Interviewer: The target is a phage protein with this sequence: MKKVIVFFNSESAVVVSVMKSITTIIREYPNGEKAHLQIMSAGFPSLTGDHKIVHVASDRDVTSEEIIAAASKLFK

The starting design is an antibody Fv: VH: EVQLQESGPSLVKPSQTLSLTCSVTGDSVTNDFWNWIRKFPGNKLEYMGYIGSSGSTIYNPSLKSRISITRDTSKNQYYLQLNSVTTEDTATYYCAREDEYSGMDYWGQGTTLTVSS VL: DVLMTQTPLSLPVSLGDQASISCRSSQSYQSKNPPPRDEWYLQKPGQSPKLLIYKNRPYDSGVPDRFSGSGSGTDFTLKISRVEAEDLGVYYCFQDGRTRQTFGAGTKLELK

Predicted starting complex, target first:
Amino acid sequence: MKKVIVFFNSESAVVVSVMKSITTIIREYPNGEKAHLQIMSAGFPSLTGDHKIVHVASDRDVTSEEIIAAASKLFK
Amino acid sequence: EVQLQESGPSLVKPSQTLSLTCSVTGDSVTNDFWNWIRKFPGNKLEYMGYIGSSGSTIYNPSLKSRISITRDTSKNQYYLQLNSVTTEDTATYYCAREDEYSGMDYWGQGTTLTVSS
Amino acid sequence: DVLMTQTPLSLPVSLGDQASISCRSSQSYQSKNPPPRDEWYLQKPGQSPKLLIYKNRPYDSGVPDRFSGSGSGTDFTLKISRVEAEDLGVYYCFQDGRTRQTFGAGTKLELK
Repeated sequence: MKKVIVFFNSESAVVVSVMKSITTIIREYPNGEKAHLQIMSAGFPSLTGDHKIVHVASDRDVTSEEIIAAASKLFK
Repeated sequence: EVQLQESGPSLVKPSQTLSLTCSVTGDSVTNDFWNWIRKFPGNKLEYMGYIGSSGSTIYNPSLKSRISITRDTSKNQYYLQLNSVTTEDTATYYCAREDEYSGMDYWGQGTTLTVSS
Repeated sequence: DVLMTQTPLSLPVSLGDQASISCRSSQSYQSKNPPPRDEWYLQKPGQSPKLLIYKNRPYDSGVPDRFSGSGSGTDFTLKISRVEAEDLGVYYCFQDGRTRQTFGAGTKLELK
């Protein structure tokens, strides 16, 4: 299983757990249209030299700041 | 296990409305995407449309003036209506489920409908 | 106009052959992140279509590893490394976009 931060429809980010083999998450807009959210990996270095890998699926371009904020809030 | 089964008449006259039912077990029609597809003689598949978890619909533009997809959440069924049919609407009709992680992974057995005078 | 061009329409093979089936969308989607991807379905005689490849990968562990999908954008390919008798039937590519869903015309995989 892997945890994926989902940014969709300008709503607050949520975390879902999916099988590691899953590469895409489908979401439905209010009008019925589909969003095909490809799961991407983002790496962030820490001050200790460790790299944190975060899985993200989004219907928009998200900044590193948004990803970090969502991860710190949702992963504690 | 998810199962889908189509039901409805096997014969409809030209200019009438085709009405089909898809009965679903193992999942709720309030989740996921619920599709209608048809196969013409000669093995051509045509995607017709879906009803999503919200109850909103998306239709193939070539059918948009004639098609309606609806559901009954209490019966766990969803429906196809196709108005003003012609002999060119003769086909095998399939219902199919699509979840948020995969394509159309569960299909009904199909029901053949003939449009003839 | 969105057309899915699938080639070949008929593919006669001997058992053990490699088979390759191509699918092309006639229209370049203006992609948002991420772009739509092809799915592949197999319909054997007397059966309903079955999902084979989703997003270039076998749909589940029940799909033999001799099936593989590749490609992106408008061009996609299904390959079978060694055709077996159970693989015969009609293969359809399918593109699932934001508002448009389209099947290819089908490729009949059959014995010579």

How does it sit?

Designer: Structures and outcomes here are all computed, not measured. Numbering is sequential along each chain; residues marked VH or VL are the binder's, and the rest are the target's.

The Fv lies across the strands running from Thr24 to Gln38. VH Phe33 rests on Ile26, Glu28 and Lys34, while VH Ser53 and Ser54 hydrogen-bond to Glu28. VH Tyr101 covers Val18, Ile22 and Ile25. VH Glu98 and VL Asp96 form salt bridges with Lys34, and VL Pro34 lies against His36, Leu37 and Gln38.

Interviewer: Tell me whether the variant with VH S56N, VH I58R and VL K55Y gains or loses affinity.

Designer: It loses a great deal of predicted affinity. Originally, VH Ser56 bonds to the Pro30 backbone, VH Ile58 rests on Gly32, and VL Lys55 contacts Thr24 and His36. All the replacements are larger, so crowding is possible, but the variant has no reliable placement to inspect.

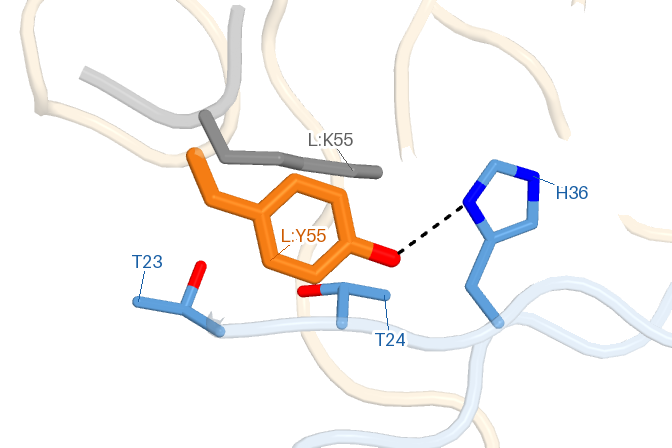
VL K55Y beside Thr23, Thr24 and His36, with the old side chain gray, the new one orange and target residues blue. These views use one predicted model apiece and draw its polar contacts as dashes; some don't hold up in repeat predictions, and the text doesn't count them.

Interviewer: Rate VH Y50F with VL P34S as a modification.

Designer: Harmful, the prediction says. VH Phe50 still touches Lys34 but lacks the hydroxyl that bonded to the Gly32 backbone. VL Ser34 trades proline's broad packing for a hydrogen bond to the His36 backbone. Either change could be responsible.

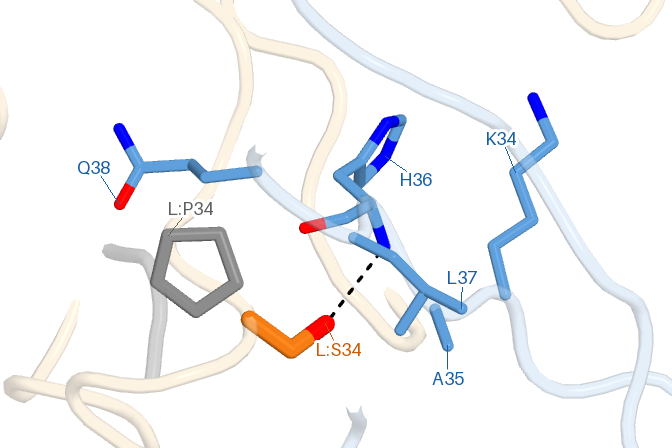
VL P34S near Ala35, His36, Leu37 and Gln38.

Interviewer: Do VL P34N, D96Y and G97E bring about stronger binding?

Designer: No, predicted binding weakens. VL Tyr96 keeps contact with His36 but gives up the Lys34 salt bridge, a plausible cost. VL Asn34 only grazes His36, and VL Glu97 finds no lasting partner.

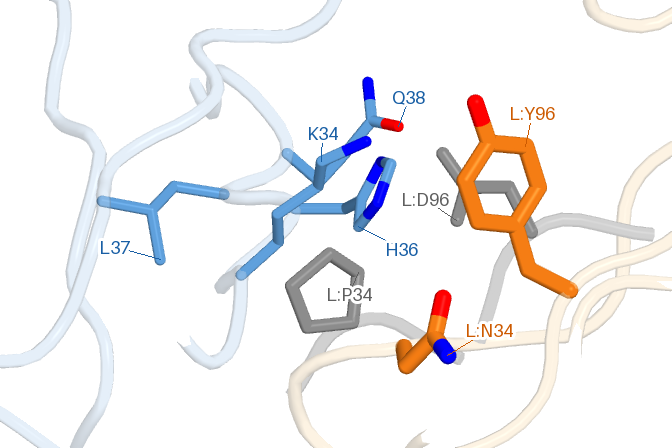
VL D96Y and P34N with Lys34, His36, Leu37 and Gln38.

Interviewer: Claim: the variant with VH Y50H and Y101M binds about as well as the starting design. True or false?

Designer: False; it is expected to bind far worse. The substitutions remove the tyrosine that bonds to Gly32 and the one covering Val18, Ile22 and Ile25. The modelled pose is too uncertain to show what the replacements do.

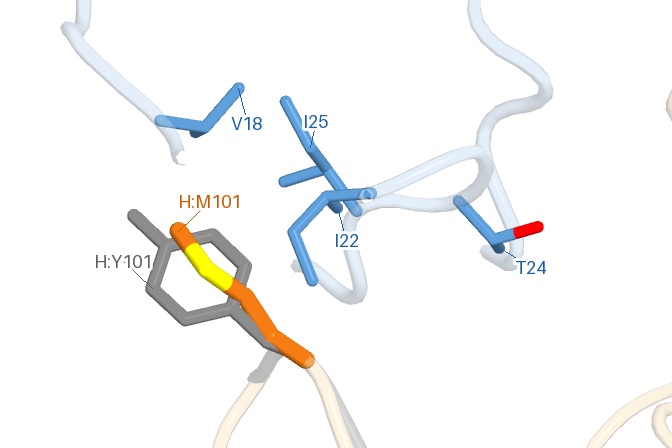
VH Y101M beside Val18, Ile22, Thr24 and Ile25.

Interviewer: Give a verdict on VL P34N with G97S: tighter, looser or the same?

Designer: Tighter, as modelled, and this becomes the working design. VL Asn34 now rests on Ala35 and hydrogen-bonds to the His36 backbone, using an amide that proline lacks. VL Ser97 has no stable contact, though it might influence its loop's shape. Since P34N also appears in the weaker triple variant, D96Y or G97E probably causes that loss.

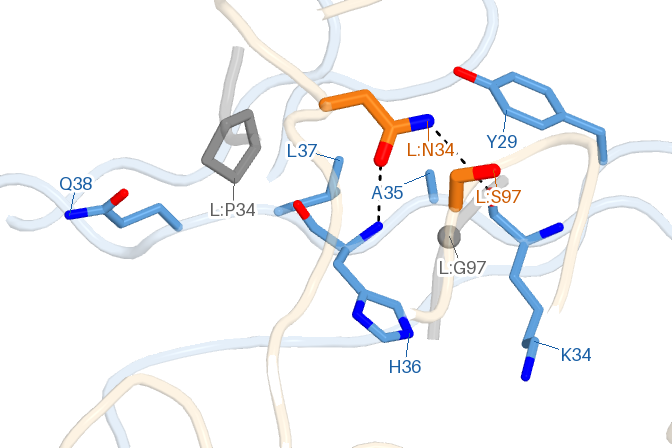
VL P34N and G97S near Lys34, Ala35, His36 and Leu37.

Interviewer: Does adding VH D99L and VL D96E gain or lose affinity?

Designer: It loses heavily in the prediction, and the contacts don't show why. VL Glu96 keeps the salt bridge to Lys34, and VH Leu99 only brushes Ile26, as the aspartate did.

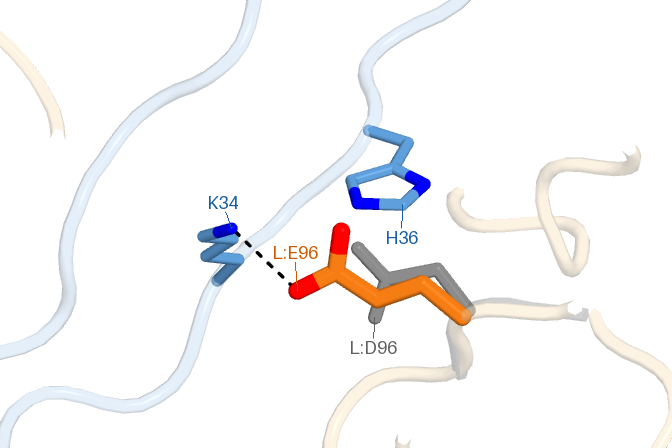
VL D96E with Lys34 and His36.

Interviewer: How do you rate VH F33Y, S54H and S102W?

Designer: Very harmful to predicted binding. VH Tyr33 keeps phenylalanine's partners, and VH Trp102 reaches Ile22. VH His54, however, merely leans on Glu28, where serine hydrogen-bonded through backbone and side chain. That loss may matter, though it isn't isolated.

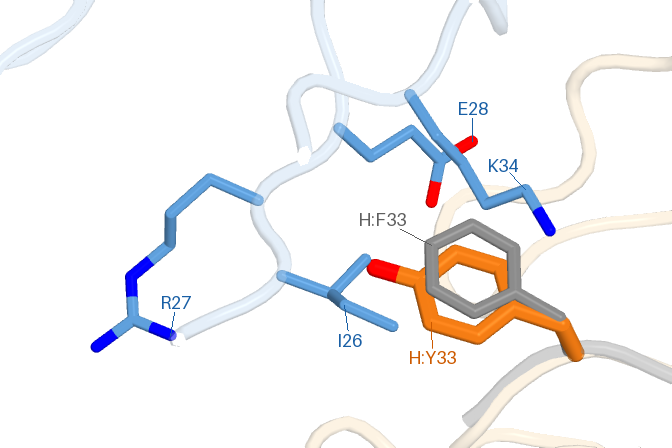
VH F33Y with Ile26, Arg27, Glu28 and Lys34.

Interviewer: Do VH F33D and Y101L strengthen binding?

Designer: No, computed binding weakens sharply, and no dependable pose emerges. Both substitutions remove aromatic rings from hydrophobic contacts. An aspartate at VH 33 would also put negative charge near Ile26 and Glu28, probably a poor match for either.

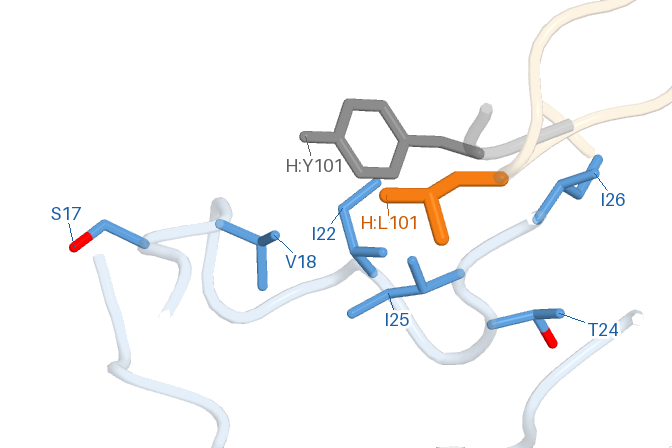
VH Y101L, overlaid on the earlier design's pose, near Val18, Ile22, Ile25 and Ile26.

Interviewer: True or false: VH E98Q with VL T99S leaves binding about equal.

Designer: False; the variant is predicted to bind better, and both substitutions join the working design. VH Gln98 replaces a salt bridge to Lys34 with a hydrogen bond and packs against Ile26. With VL Asp96 already pairing with that lysine, a neutral amide may be easier to bury than another acid. VL Ser99 also sits more closely on Glu33, and VL Lys32 pairs with Asp61, so the credit cannot be assigned.

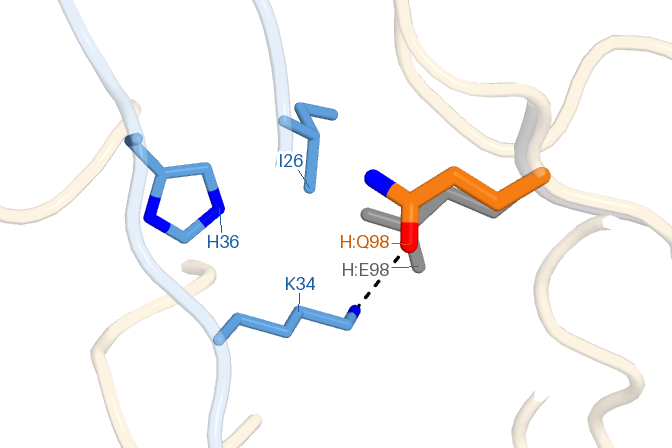
VH E98Q with Ile26, Lys34 and His36.

Interviewer: Your verdict on VH G52R and I58H?

Designer: Much looser, by prediction. VH Arg52 gains a salt bridge to Glu28, but VH Ser53 loses its hydrogen bonds there and VH Phe33 its packing. The arginine seems to disrupt the arrangement that already holds that glutamate. Meanwhile, VH His58 gives up isoleucine's contact with Gly32 and Glu33.

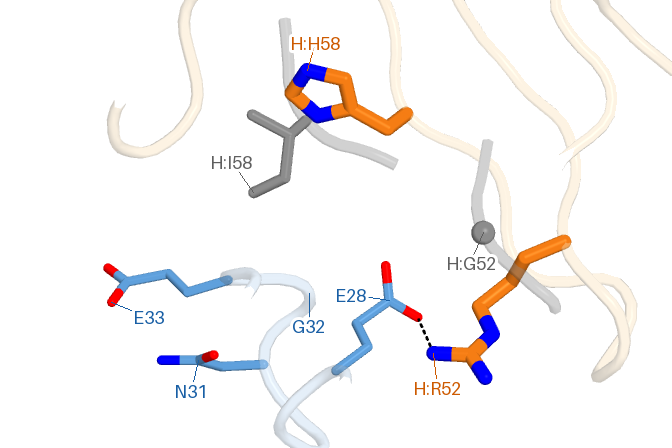
VH I58H and G52R with Glu28, Asn31, Gly32 and Glu33.

Interviewer: Tell me whether VH S54D with VL R37Y gains or loses affinity.

Designer: It loses much of its predicted affinity and has no trustworthy placement. VH Ser54 bonds to Glu28, so an aspartate there would be expected to repel it. The variant also removes VL Arg37, which packs against His36 and bonds to its backbone.

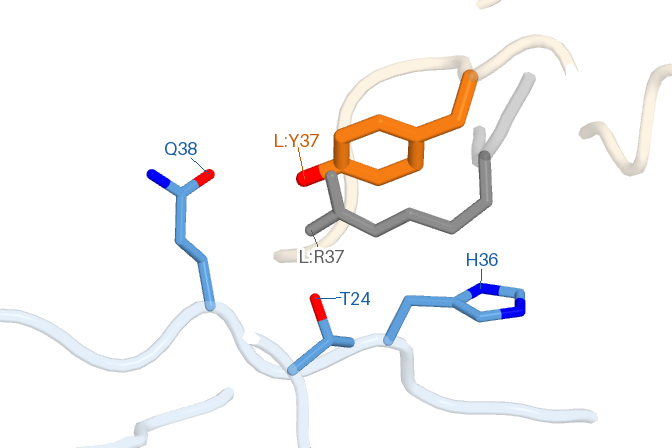
VL R37Y, overlaid on the earlier design's pose, near Thr24, His36 and Gln38.

Interviewer: Rate VH E100Y together with VL N33H and R37I.

Designer: Beneficial, the prediction says, and all three enter the working design. VL His33 extends asparagine's packing on Asp59 and Arg60 to Asp61, bonding to that residue's backbone and side chain. This may outweigh the losses: VH Tyr100 drops the Arg27 salt bridge while keeping the backbone bond to Ile26, and VL Ile37 retains only packing on His36. VL Lys55 also gains hydrogen bonds to Thr23 and Thr24.

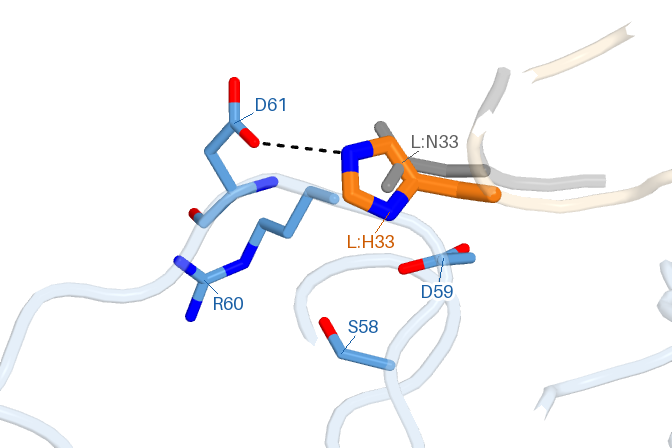
VL N33H with Ser58, Asp59, Arg60 and Asp61.

Interviewer: Do VL N34L and Q101L bring about stronger binding?

Designer: No, modelled binding weakens. In the working design, VL Asn34 hydrogen-bonds to the backbones of Lys34 and His36. Leucine has no polar group for that and keeps only the Ala35 contact, while VL Arg98 loses its backbone bond to Lys34. VL 101 hardly reaches the target either way, making the lost amide at VL 34 the likelier cause.

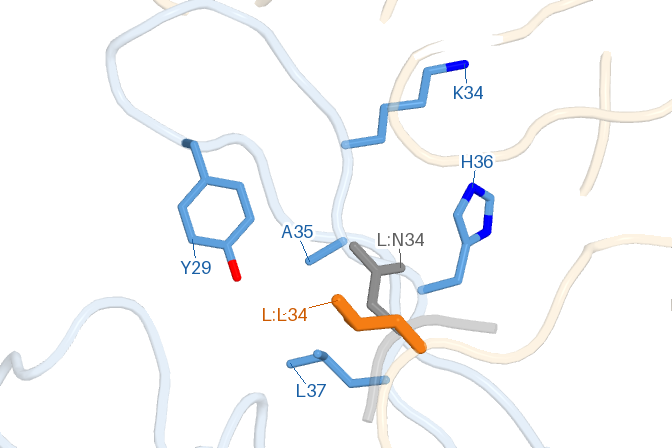
VL N34L with Tyr29, Lys34, Ala35 and His36.

Interviewer: Claim: VH S53K with Y100W binds about as well as the working design. True or false?

Designer: True, about equally in the prediction, and neither is adopted. VH Lys53 loses serine's side-chain bond to Glu28 but keeps the backbone one. VH Trp100 keeps the backbone bond to Ile26 and adds packing on Arg27. Backbone bonding may be why these positions tolerate change, or the effects may cancel.

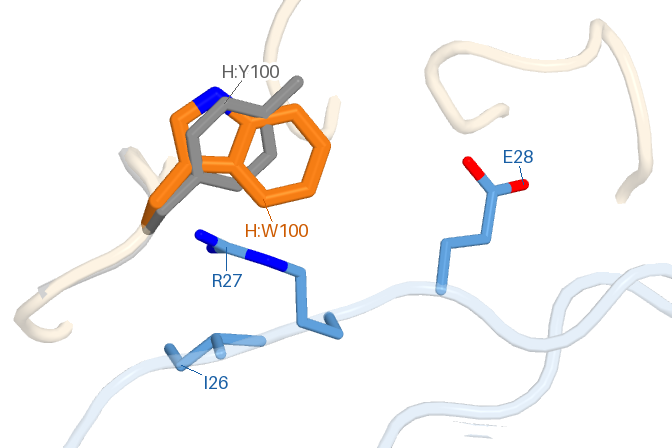
VH Y100W with Ile26, Arg27 and Glu28.

Interviewer: Give a verdict on VH S56R, VH S102E and VL D96T.

Designer: Looser, as computed. VH Arg56 preserves the bond to Pro30 and adds contact with Asn31, while VH Glu102 stays peripheral. The clearest loss is at VL 96, where threonine still touches His36 but gives up the hydrogen bond to it and the salt bridge to Lys34.

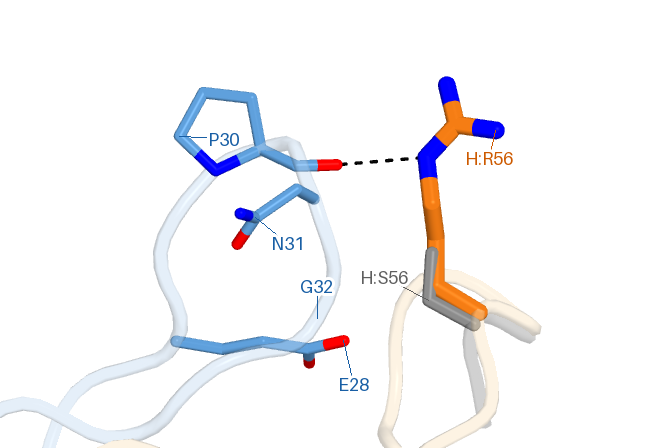
VH S56R with Glu28, Pro30, Asn31 and Gly32.

Interviewer: Do VH S102H, VL K55H and VL R98M gain or lose affinity?

Designer: Neither; predicted affinity is about unchanged, and the working design stands. VL Met98 loses the Glu33 salt bridge and the Tyr29 contact but keeps the backbone bond to Lys34. VL His55 still bonds to Thr23 and Thr24, though no longer to Gln38, and VH His102 scarcely meets the target. The Glu33 salt bridge looks dispensable in this combination.

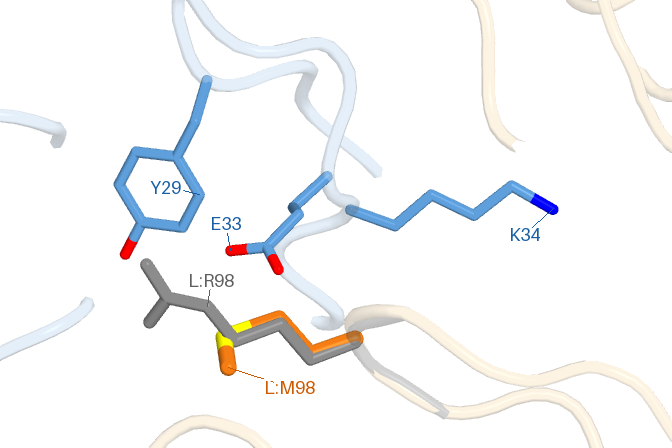
VL R98M with Tyr29, Glu33 and Lys34.

Interviewer: Rate VH F33Y with VL R98I.

Designer: Very harmful, according to the prediction. VH Tyr33 adds hydrogen bonds to the Arg27 and Glu28 backbones. VL Ile98 loses the same contacts as methionine and also the backbone bond to Lys34, perhaps because its branched side chain fits poorly along the strand. Still, both variants containing VH F33Y fare badly, so tyrosine may share the blame.

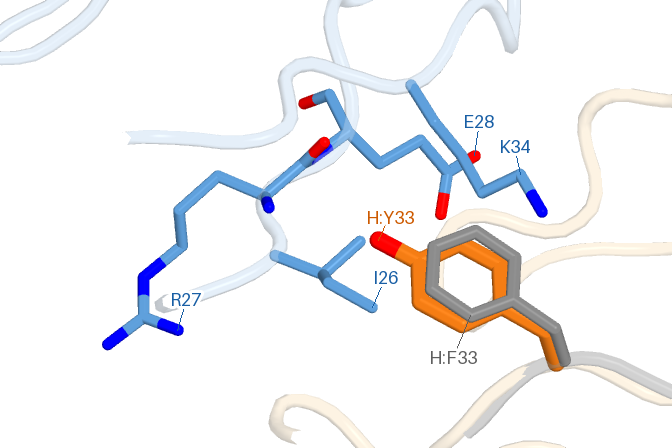
VH F33Y with Ile26, Arg27, Glu28 and Lys34.

Interviewer: Which design comes out best overall?

Designer: The one carrying VH E98Q and E100Y with VL N33H, P34N, R37I, G97S and T99S. It is predicted to bind far better than the start, with a confidently modelled interface.

Its sequence is: VH: EVQLQESGPSLVKPSQTLSLTCSVTGDSVTNDFWNWIRKFPGNKLEYMGYIGSSGSTIYNPSLKSRISITRDTSKNQYYLQLNSVTTEDTATYYCARQDYYSGMDYWGQGTTLTVSS VL: DVLMTQTPLSLPVSLGDQASISCRSSQSYQSKHNPPIDEWYLQKPGQSPKLLIYKNRPYDSGVPDRFSGSGSGTDFTLKISRVEAEDLGVYYCFQDSRSRQTFGAGTKLELK

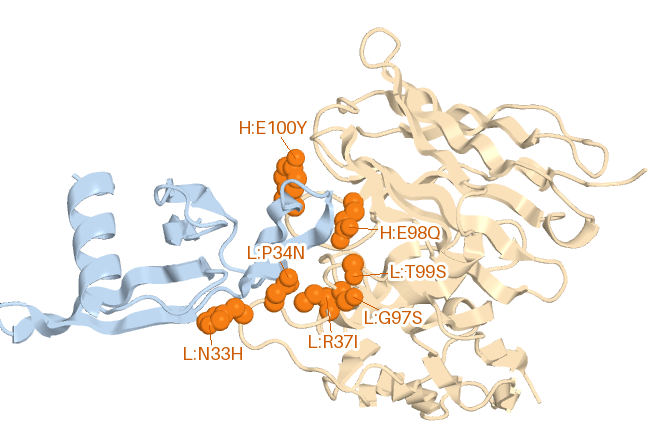
The whole final complex, with the target pale blue, the binder pale orange and side chains that differ from the start as orange spheres.

Interviewer: What does this target want from a binder?

Designer: The predictions favor hydrogen bonds to its strand backbones, from VH 100 to Ile26 and from VL Asn34 and VL 98 to Lys34. They favor aspartate at VL 96 against Lys34, with neutral glutamine at VH 98 alongside, and histidine at VL 33 reaching Asp61. The best design also keeps aromatic rings at VH Phe33, Tyr50 and Tyr101, hydrophobic VH Ile58 over Gly32, and small VH Gly52 and Ser54 beside Glu28.

The predictions argue against bulk at VH 52, bulk or negative charge at VH 54, a nonpolar residue at VL 34, isoleucine at VL 98, and replacing VL Asp96 or VH Phe33. Salt bridges to Arg27 and Glu33 appear optional. Because every variant combines substitutions, each single-position preference remains an inference.